Engineer: The target is a DUF4226 domain-containing protein from Mycolicibacter arupensis, possibly just one domain of it, and the design is a 63-residue minibinder.

Target sequence: MPEEIGPHADAARAREAALAQRLQRSVHTDRAFLATLRDAAQVTVQGRRRLDSIEAEIRQALAQHRAALNTPAGARQFQRFLSAKTCDIHRVIADTVADSQARARSVRTLGSGYSVQDRRRPTIQAVGVVGLG

Starting binder: GWYEINIKILEKFIKRLKKLLKIVKKLGKKDPEKYKELEEALEKLIDKMEEIKEEVKELKEAA

A model of the two together, with the target as the first chain:
């Protein structure tokens, strides 16, 4: 057992192990932080895709109902359709903003204890818009 | 005719989208990179709705 040389070698190994553990925790925290940032960026891209889908629905509705647009019933149906799409677009934007703010808060929390800093802005109410006609 | 009513409906829709774009731009001043994709997507959507409005105007003139 050649490793009996004494407490100084044991203390050095303990310090190395402690440093290795701190480095490993720092790497793990950095990876979680980067994953959270990537998710936040994807939320905005997902909002873009939802808006593109709504655009496609409007073009398809116009193409399908072109002849009906020259009628009173068709015009009223088109108005109701666009009103519904307005609500859908507001929801996409509200969802995207709320989700982005929630993920940004998670990033700050992972960033070491700034969780006590608060601007008193609820995440879900970021748009807070009531439709005014 | 009825195409004129639909053009006015589209104009109101576009006006509401422009109001929404102003809200998104206001949020983006606080954090420009966070909402950039959403702002650009909404601008693109508005441009496409303007194109649709012009298509309806062409249908009116052809009638």
């Amino acid at each position: 057992m050649p490793e009996e040389i004494g407490p100084h070698a044991d203390a050095a190994r303990a310090r190395e192990a402690a440093l290795a553990q701190r480095l490993q925790r720092s790497v793990h925290t950095d990876r979680a932080f980067l994953a959270t940032l990537r998710d936040a960026a994807q939320v905005t891209v997902q909002g873009r895709r939802r808006l593109d889908s709504i655009e496609a629905e409007i073009r398809q509705a116009l193409a399908q109902h072109r002849a009906a647009l020259n009628t009173p019933a068709g015009a009223r149906q088109f108005q109701r359709f666009l009103s519904a799409k307005t609500c859908d677009i507001h929801r996409v934007i509200a969802d995207t903003v709320a989700d982005s703010q929630a993920r940004a808060r998670s990033v700050r929390t992972l960033g070491s204890g700034y969780s006590v800093q608060d601007r008193r802005r609820p995440t879900i109410q970021a748009v807070g818009v009531v439709g005014l006609g | 005719g009825w195409y004129e009513i639909n053009i006015k409906i589209l104009e109101k829709f576009i006006k509401r989208l422009k109001k929404l774009l102003k809200i998104v731009k206001k949020l983006g001043k606080k954090d420009p990179e966070k909402y950039k994709e959403l702002e650009e997507a909404l601008e693109k959507l508005i441009d496409k709705m303007e194109e649709i409005k012009e298509e309806v105007k062409e249908l009116k003139e052809a009638a």

Where is the site?

Analyst: It is an almost entirely helical surface, running roughly from target T44 to S100, faced by the binder's two helices. Every structure and binding outcome here comes from computation, not from experiment.

Engineer: Each round puts one mutation into the parent sequence, the best binder so far. Binder A41, in helix 2, rests against target R48. Does A41I make the binder bind better in the predictions?

Analyst: No, it is predicted to bind far worse. No reliable bound arrangement emerges, probably because a branched side chain needs more room than this spot offers. The parent sequence keeps A41.

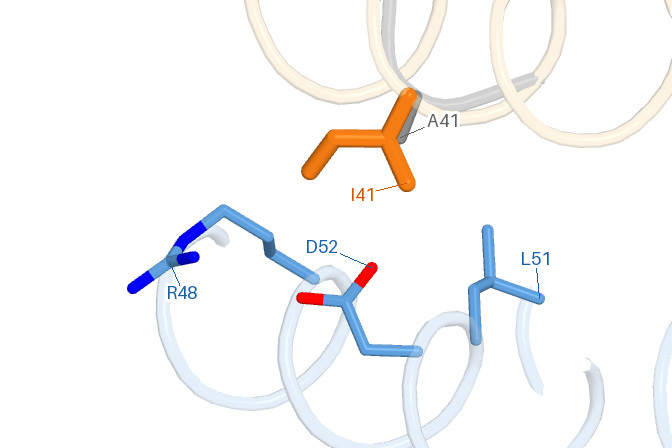
A41I, with the old side chain in gray, the new one in orange, and target R48, L51 and D52 in blue. In every panel, a dashed line is a polar contact in that particular model; the text goes by what most predictions agree on, which may be fewer bonds.

Engineer: Binder L38, in helix 2, touches target G47, I93 and T96. L38F would impair modelled recognition of the target. True?

Analyst: True, predicted recognition is impaired, so L38 stays. Phenylalanine keeps those neighbours and adds target L51 and V92, while binder L42 gains target L51 and binder E37 loses target T44. The ring may shift the helix, so extra contacts need not mean a better fit.

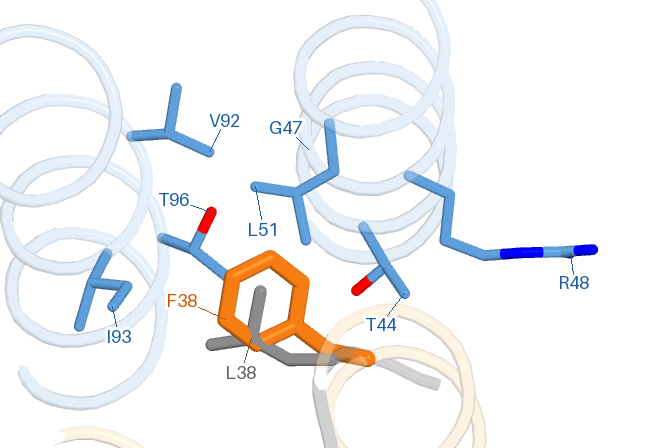
L38F among target G47, L51, V92, I93 and T96.

Engineer: Binder W2, at the start of helix 1, lies against target N70, T71 and P72. Does W2D weaken or strengthen predicted binding?

Analyst: It greatly weakens predicted binding and is dropped. The binder can no longer be placed with confidence. A small, charged aspartate presumably cannot replace the broad ring covering this turn in the target.

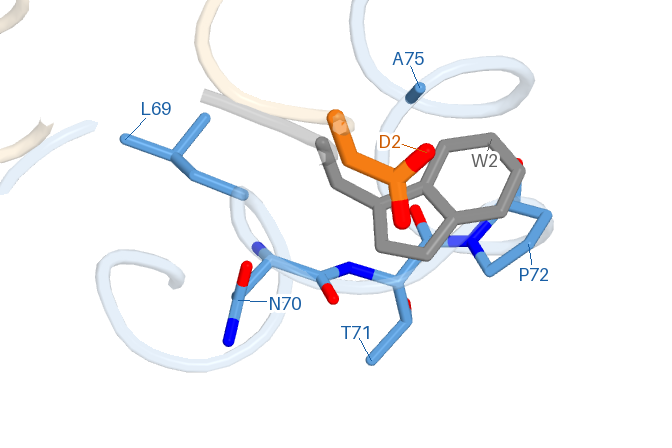
W2D beside target N70, T71 and P72.

Engineer: Binder M49, in helix 2, contacts target I58. With M49K, would the modelled complex be more or less stable?

Analyst: Much less stable, by prediction, with no dependable docking. Lysine probably brings an unpaired charge against a hydrophobic patch. M49 stays.

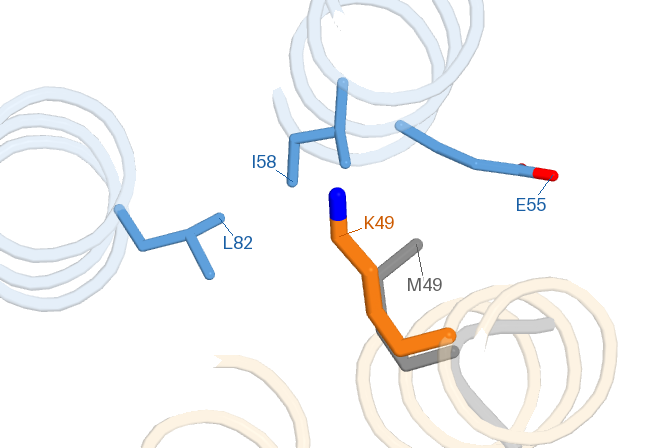
M49K laid onto the earlier design's pose, with target E55, I58 and L82.

Engineer: Binder K34, in helix 2, touches target S100, and its backbone hydrogen-bonds to target T44. True or false: K34Q makes a weaker binder in the model.

Analyst: False; predicted binding barely shifts, and the parent sequence stands. Glutamine still touches target S100 and hydrogen-bonds to its backbone, while binder L38 loses target G47. Trading one hydrogen bond for another seems to come out even.

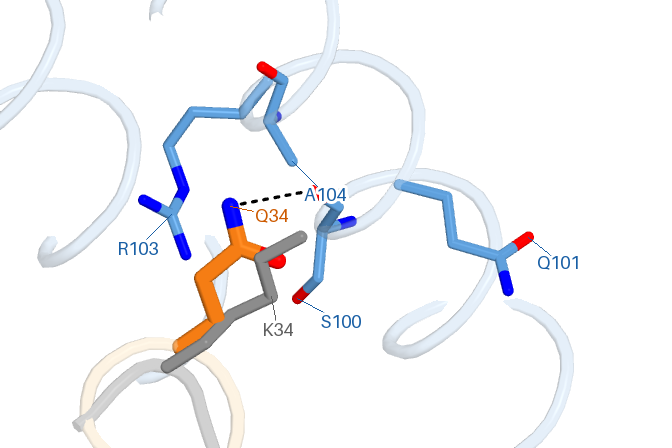
K34Q near target S100, Q101, R103 and A104.

Engineer: Binder Y3, in helix 1, leans on target L69 and N70. Is Y3R expected to make this a weaker binder?

Analyst: Yes, it is predicted to be weaker, so Y3 remains. Arginine hydrogen-bonds to target N70, and binder I9 gains target F78, but these apparently do not repay the lost aromatic packing.

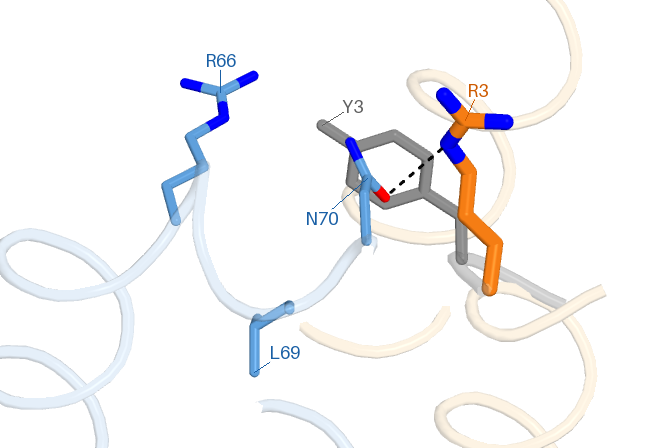
Y3R with target R66, L69 and N70.

Engineer: Binder V56, in helix 2, only grazes target L62. Does V56A improve predicted binding?

Analyst: No, computed binding is worse, and the binder's placement becomes uncertain. So slight a contact does not explain that; perhaps valine supports the binder's own fold. V56 is kept.

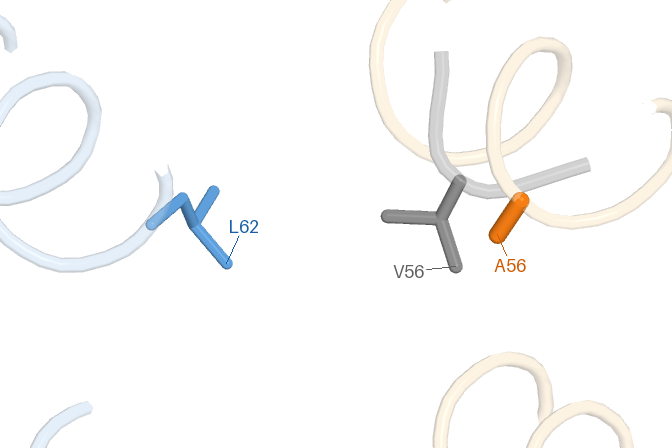
V56A opposite target L62.

Engineer: Back to binder W2, which covers target N70, T71 and P72. W2H would impair predicted recognition. True?

Analyst: True, modelled recognition suffers, though less than with aspartate. Histidine keeps those contacts, and its backbone hydrogen-bonds to target N70. A smaller ring seems to do only part of the job, so tryptophan stays.

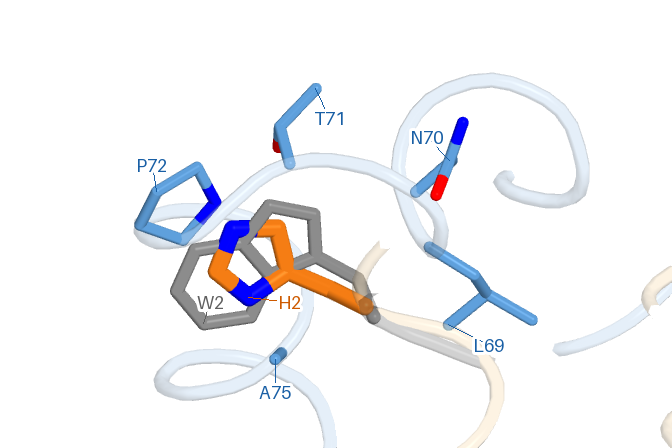
W2H beside target N70, T71 and P72.

Engineer: Binder K34 still sits by target S100, with its backbone bonded to target T44. Does K34D weaken or strengthen modelled binding?

Analyst: It strengthens predicted binding and enters the parent sequence. Aspartate hydrogen-bonds to target S100 and forms a salt bridge with target R103, which probably suits an acid better than a lysine. Nearby, binder Y35 gains target T96 and binder L38 and A41 gain target L51, while binder L27 loses target V97 and binder L38 loses target G47.

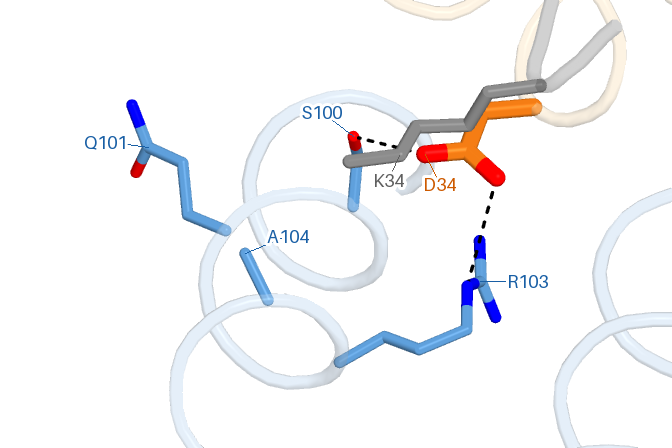
K34D near target S100, Q101, R103 and A104.

Engineer: In this new parent sequence, binder E37 in helix 2 touches target T44 and forms a salt bridge with target R48. Would E37Q make the computed complex more or less stable?

Analyst: About equally stable, by prediction, so E37 stays. Glutamine gives up the salt bridge but lies against target T44, V45 and R48. That charge pair looks dispensable, perhaps because binder E40 can also pair with the arginine.

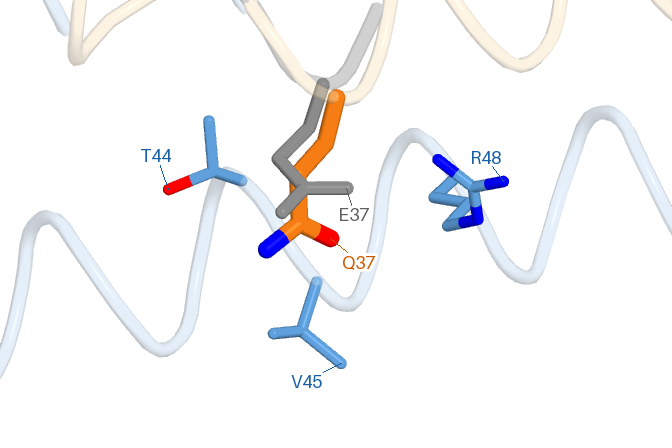
E37Q with target T44, V45 and R48.

Engineer: Binder D34 bonds with target S100 and R103. True or false: D34Y gives a weaker predicted binder.

Analyst: True, it is predicted to be far weaker and is discarded. Tyrosine touches target A40, T44, S100 and R103, but the hydrogen bond and salt bridge vanish, and binder Y35 comes off target V97 and S100. Both the polar losses and the disturbed neighbour probably matter.

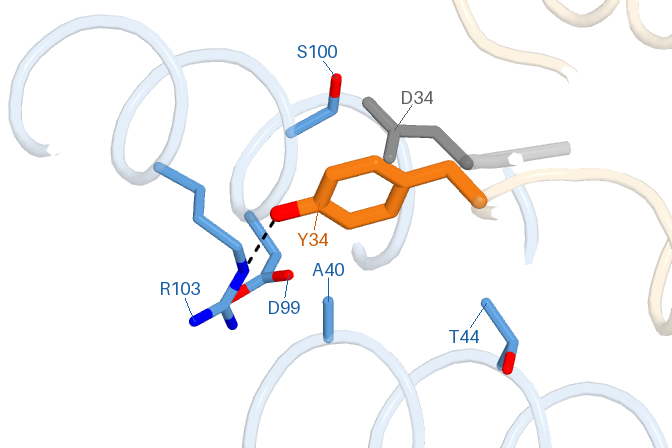
D34Y among target A40, T44, S100 and R103.

Engineer: Does D34F, replacing that same partner of target S100 and R103, make this a weaker binder in the model?

Analyst: Yes, predicted binding is weaker, so D34 stays. Phenylalanine reaches target L37, A40 and A104, and its backbone hydrogen-bonds to target S100, but it offers no charge. Binder Y35 loses only target T96, and binder L27 regains target V97, which may explain why it costs less than tyrosine.

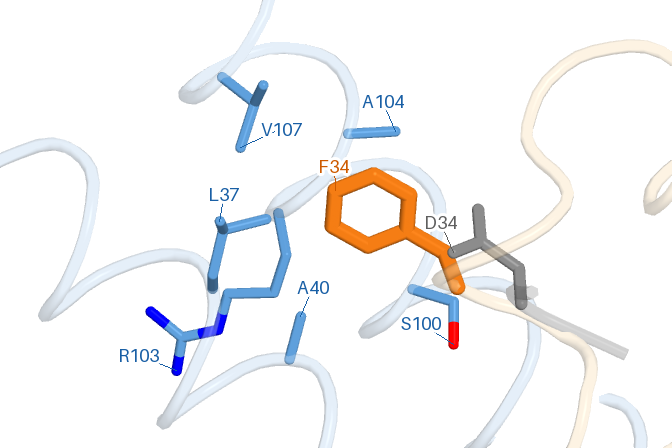
D34F among target L37, A40, S100 and A104.

Engineer: Binder Y35, in helix 2, spans target T96, V97 and S100. Does Y35S improve modelled binding?

Analyst: No, predicted binding is far worse, and no trustworthy complex appears. Serine is likely too small to cover this stretch of target helix. The parent sequence keeps Y35.

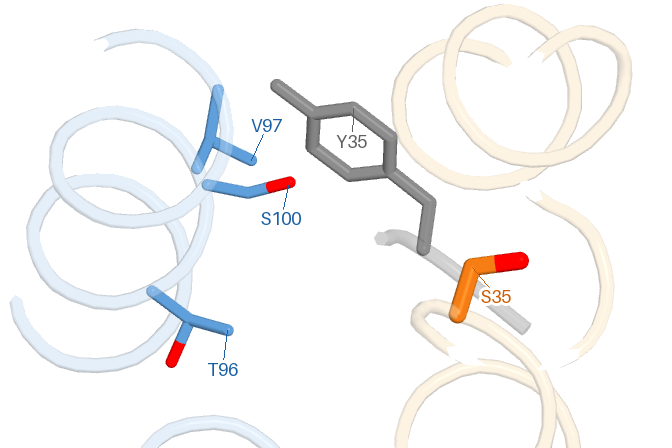
Y35S facing target T96, V97 and S100.

Engineer: Binder R16, in helix 1, just brushes target T86. R16Y would impair computed recognition. True?

Analyst: Not true; predicted recognition holds steady, and R16 stays. Tyrosine settles against target T86, but binder L20 loses target H90, so the changes may cancel.

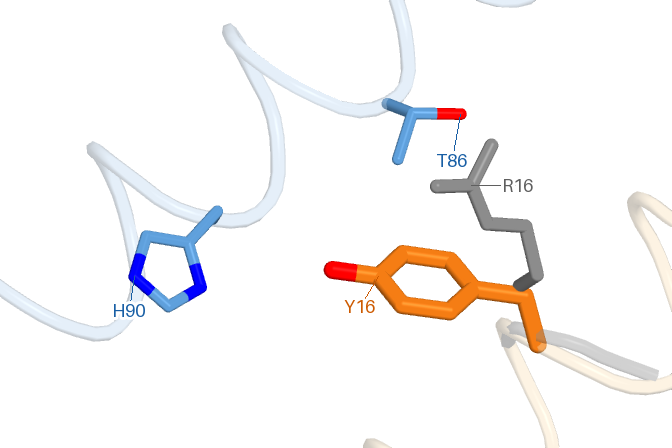
R16Y near target T86 and H90.

Engineer: Binder L38 now contacts target L51, I93 and T96. Does L38I weaken or strengthen predicted binding?

Analyst: It strengthens modelled binding and joins D34 in the parent sequence. Isoleucine keeps those contacts and adds target G47. Phenylalanine reaches all of these too, so the benefit probably lies in shape: branching nearer the backbone without adding bulk.

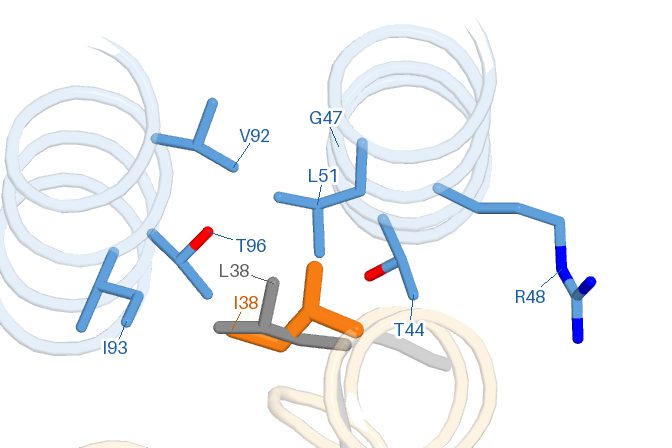
L38I among target G47, L51, I93 and T96.

Engineer: Binder I9, in helix 1, rests on target Q79. With I9Y, would the modelled complex be more or less stable?

Analyst: Its predicted stability is about the same, so I9 remains. Tyrosine adds a hydrogen bond to target Q79, and binder L10 and F13 gain target L82 and K85 respectively. Binder L20 and I38 both lose target I93, possibly offsetting those gains.

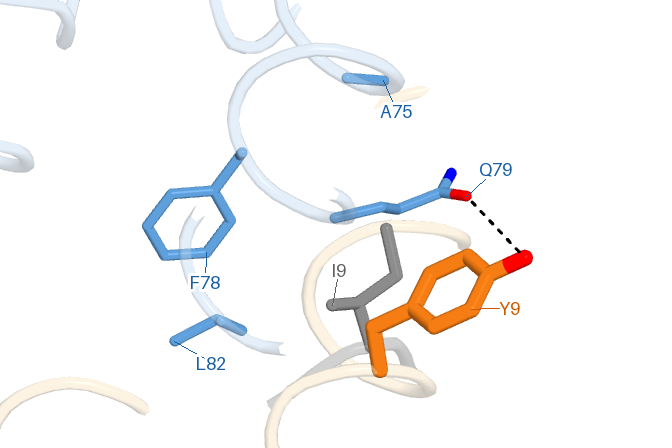
I9Y with target A75, F78, Q79 and L82.

Engineer: Binder N6, in helix 1, touches target L69, A75 and F78 and hydrogen-bonds to that leucine's backbone. True or false: N6V weakens predicted binding.

Analyst: False, it is predicted to bind more strongly, and V6 is carried forward. Valine keeps the same neighbours without the hydrogen bond. Binder Y3 gains a hydrogen bond to the backbone of target R66, while binder I38 loses target I93. A nonpolar side chain plausibly suits this hydrophobic patch better than an amide.

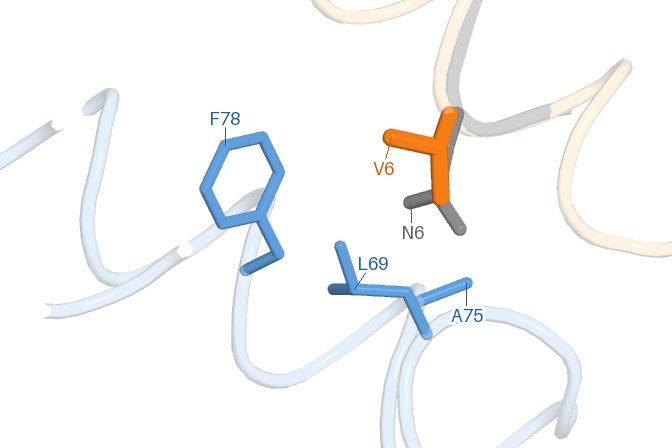
N6V against target L69, A75 and F78.

Engineer: Which design is best overall?

Analyst: The one carrying N6V, K34D and L38I. It is predicted to bind far better than the starting binder, with a confidently modelled interface.

Final binder: GWYEIVIKILEKFIKRLKKLLKIVKKLGKKDPEDYKEIEEALEKLIDKMEEIKEEVKELKEAA

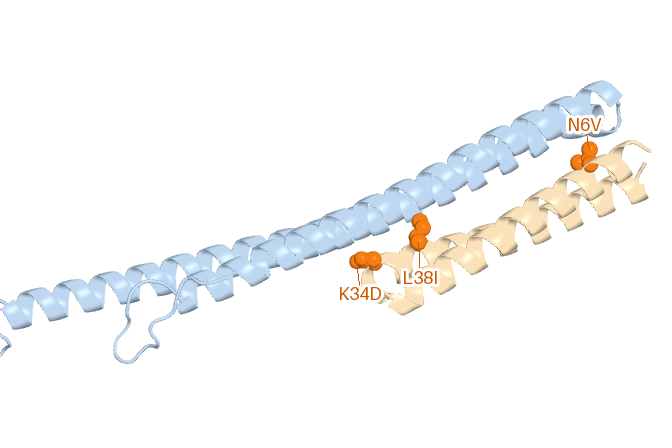
The whole final complex, with the target in pale blue, the binder in pale orange and the side chains that differ from the start as orange spheres.

Engineer: So what does this target want from a binder?

Analyst: On helix 1, the predictions favor aromatic rings at binder positions 2 and 3, covering target L69 to P72, and a small hydrophobic residue at position 6. On helix 2, they favor aspartate at 34, tyrosine at 35, isoleucine at 38, a small residue at 41, methionine at 49 and valine at 56. Binder D34 keeps its hydrogen bond to target S100 in the final model but not its salt bridge to target R103, so charge pairing may be only part of its value.

Binder F13, L17, L20 and L45 supply further hydrophobic contact, while binder E40, E51 and E55 pair with target arginines, though no round tests these. Binder positions 9, 16 and 37 tolerate the one substitution tried at each.

The predictions argue against shrinking or removing the rings at binder positions 2, 3 and 35, putting rings at 34 or 38, adding bulk at 41, placing a positive charge at 49 or trimming 56. They favor side chains that match the local space and polarity over those that merely add contacts.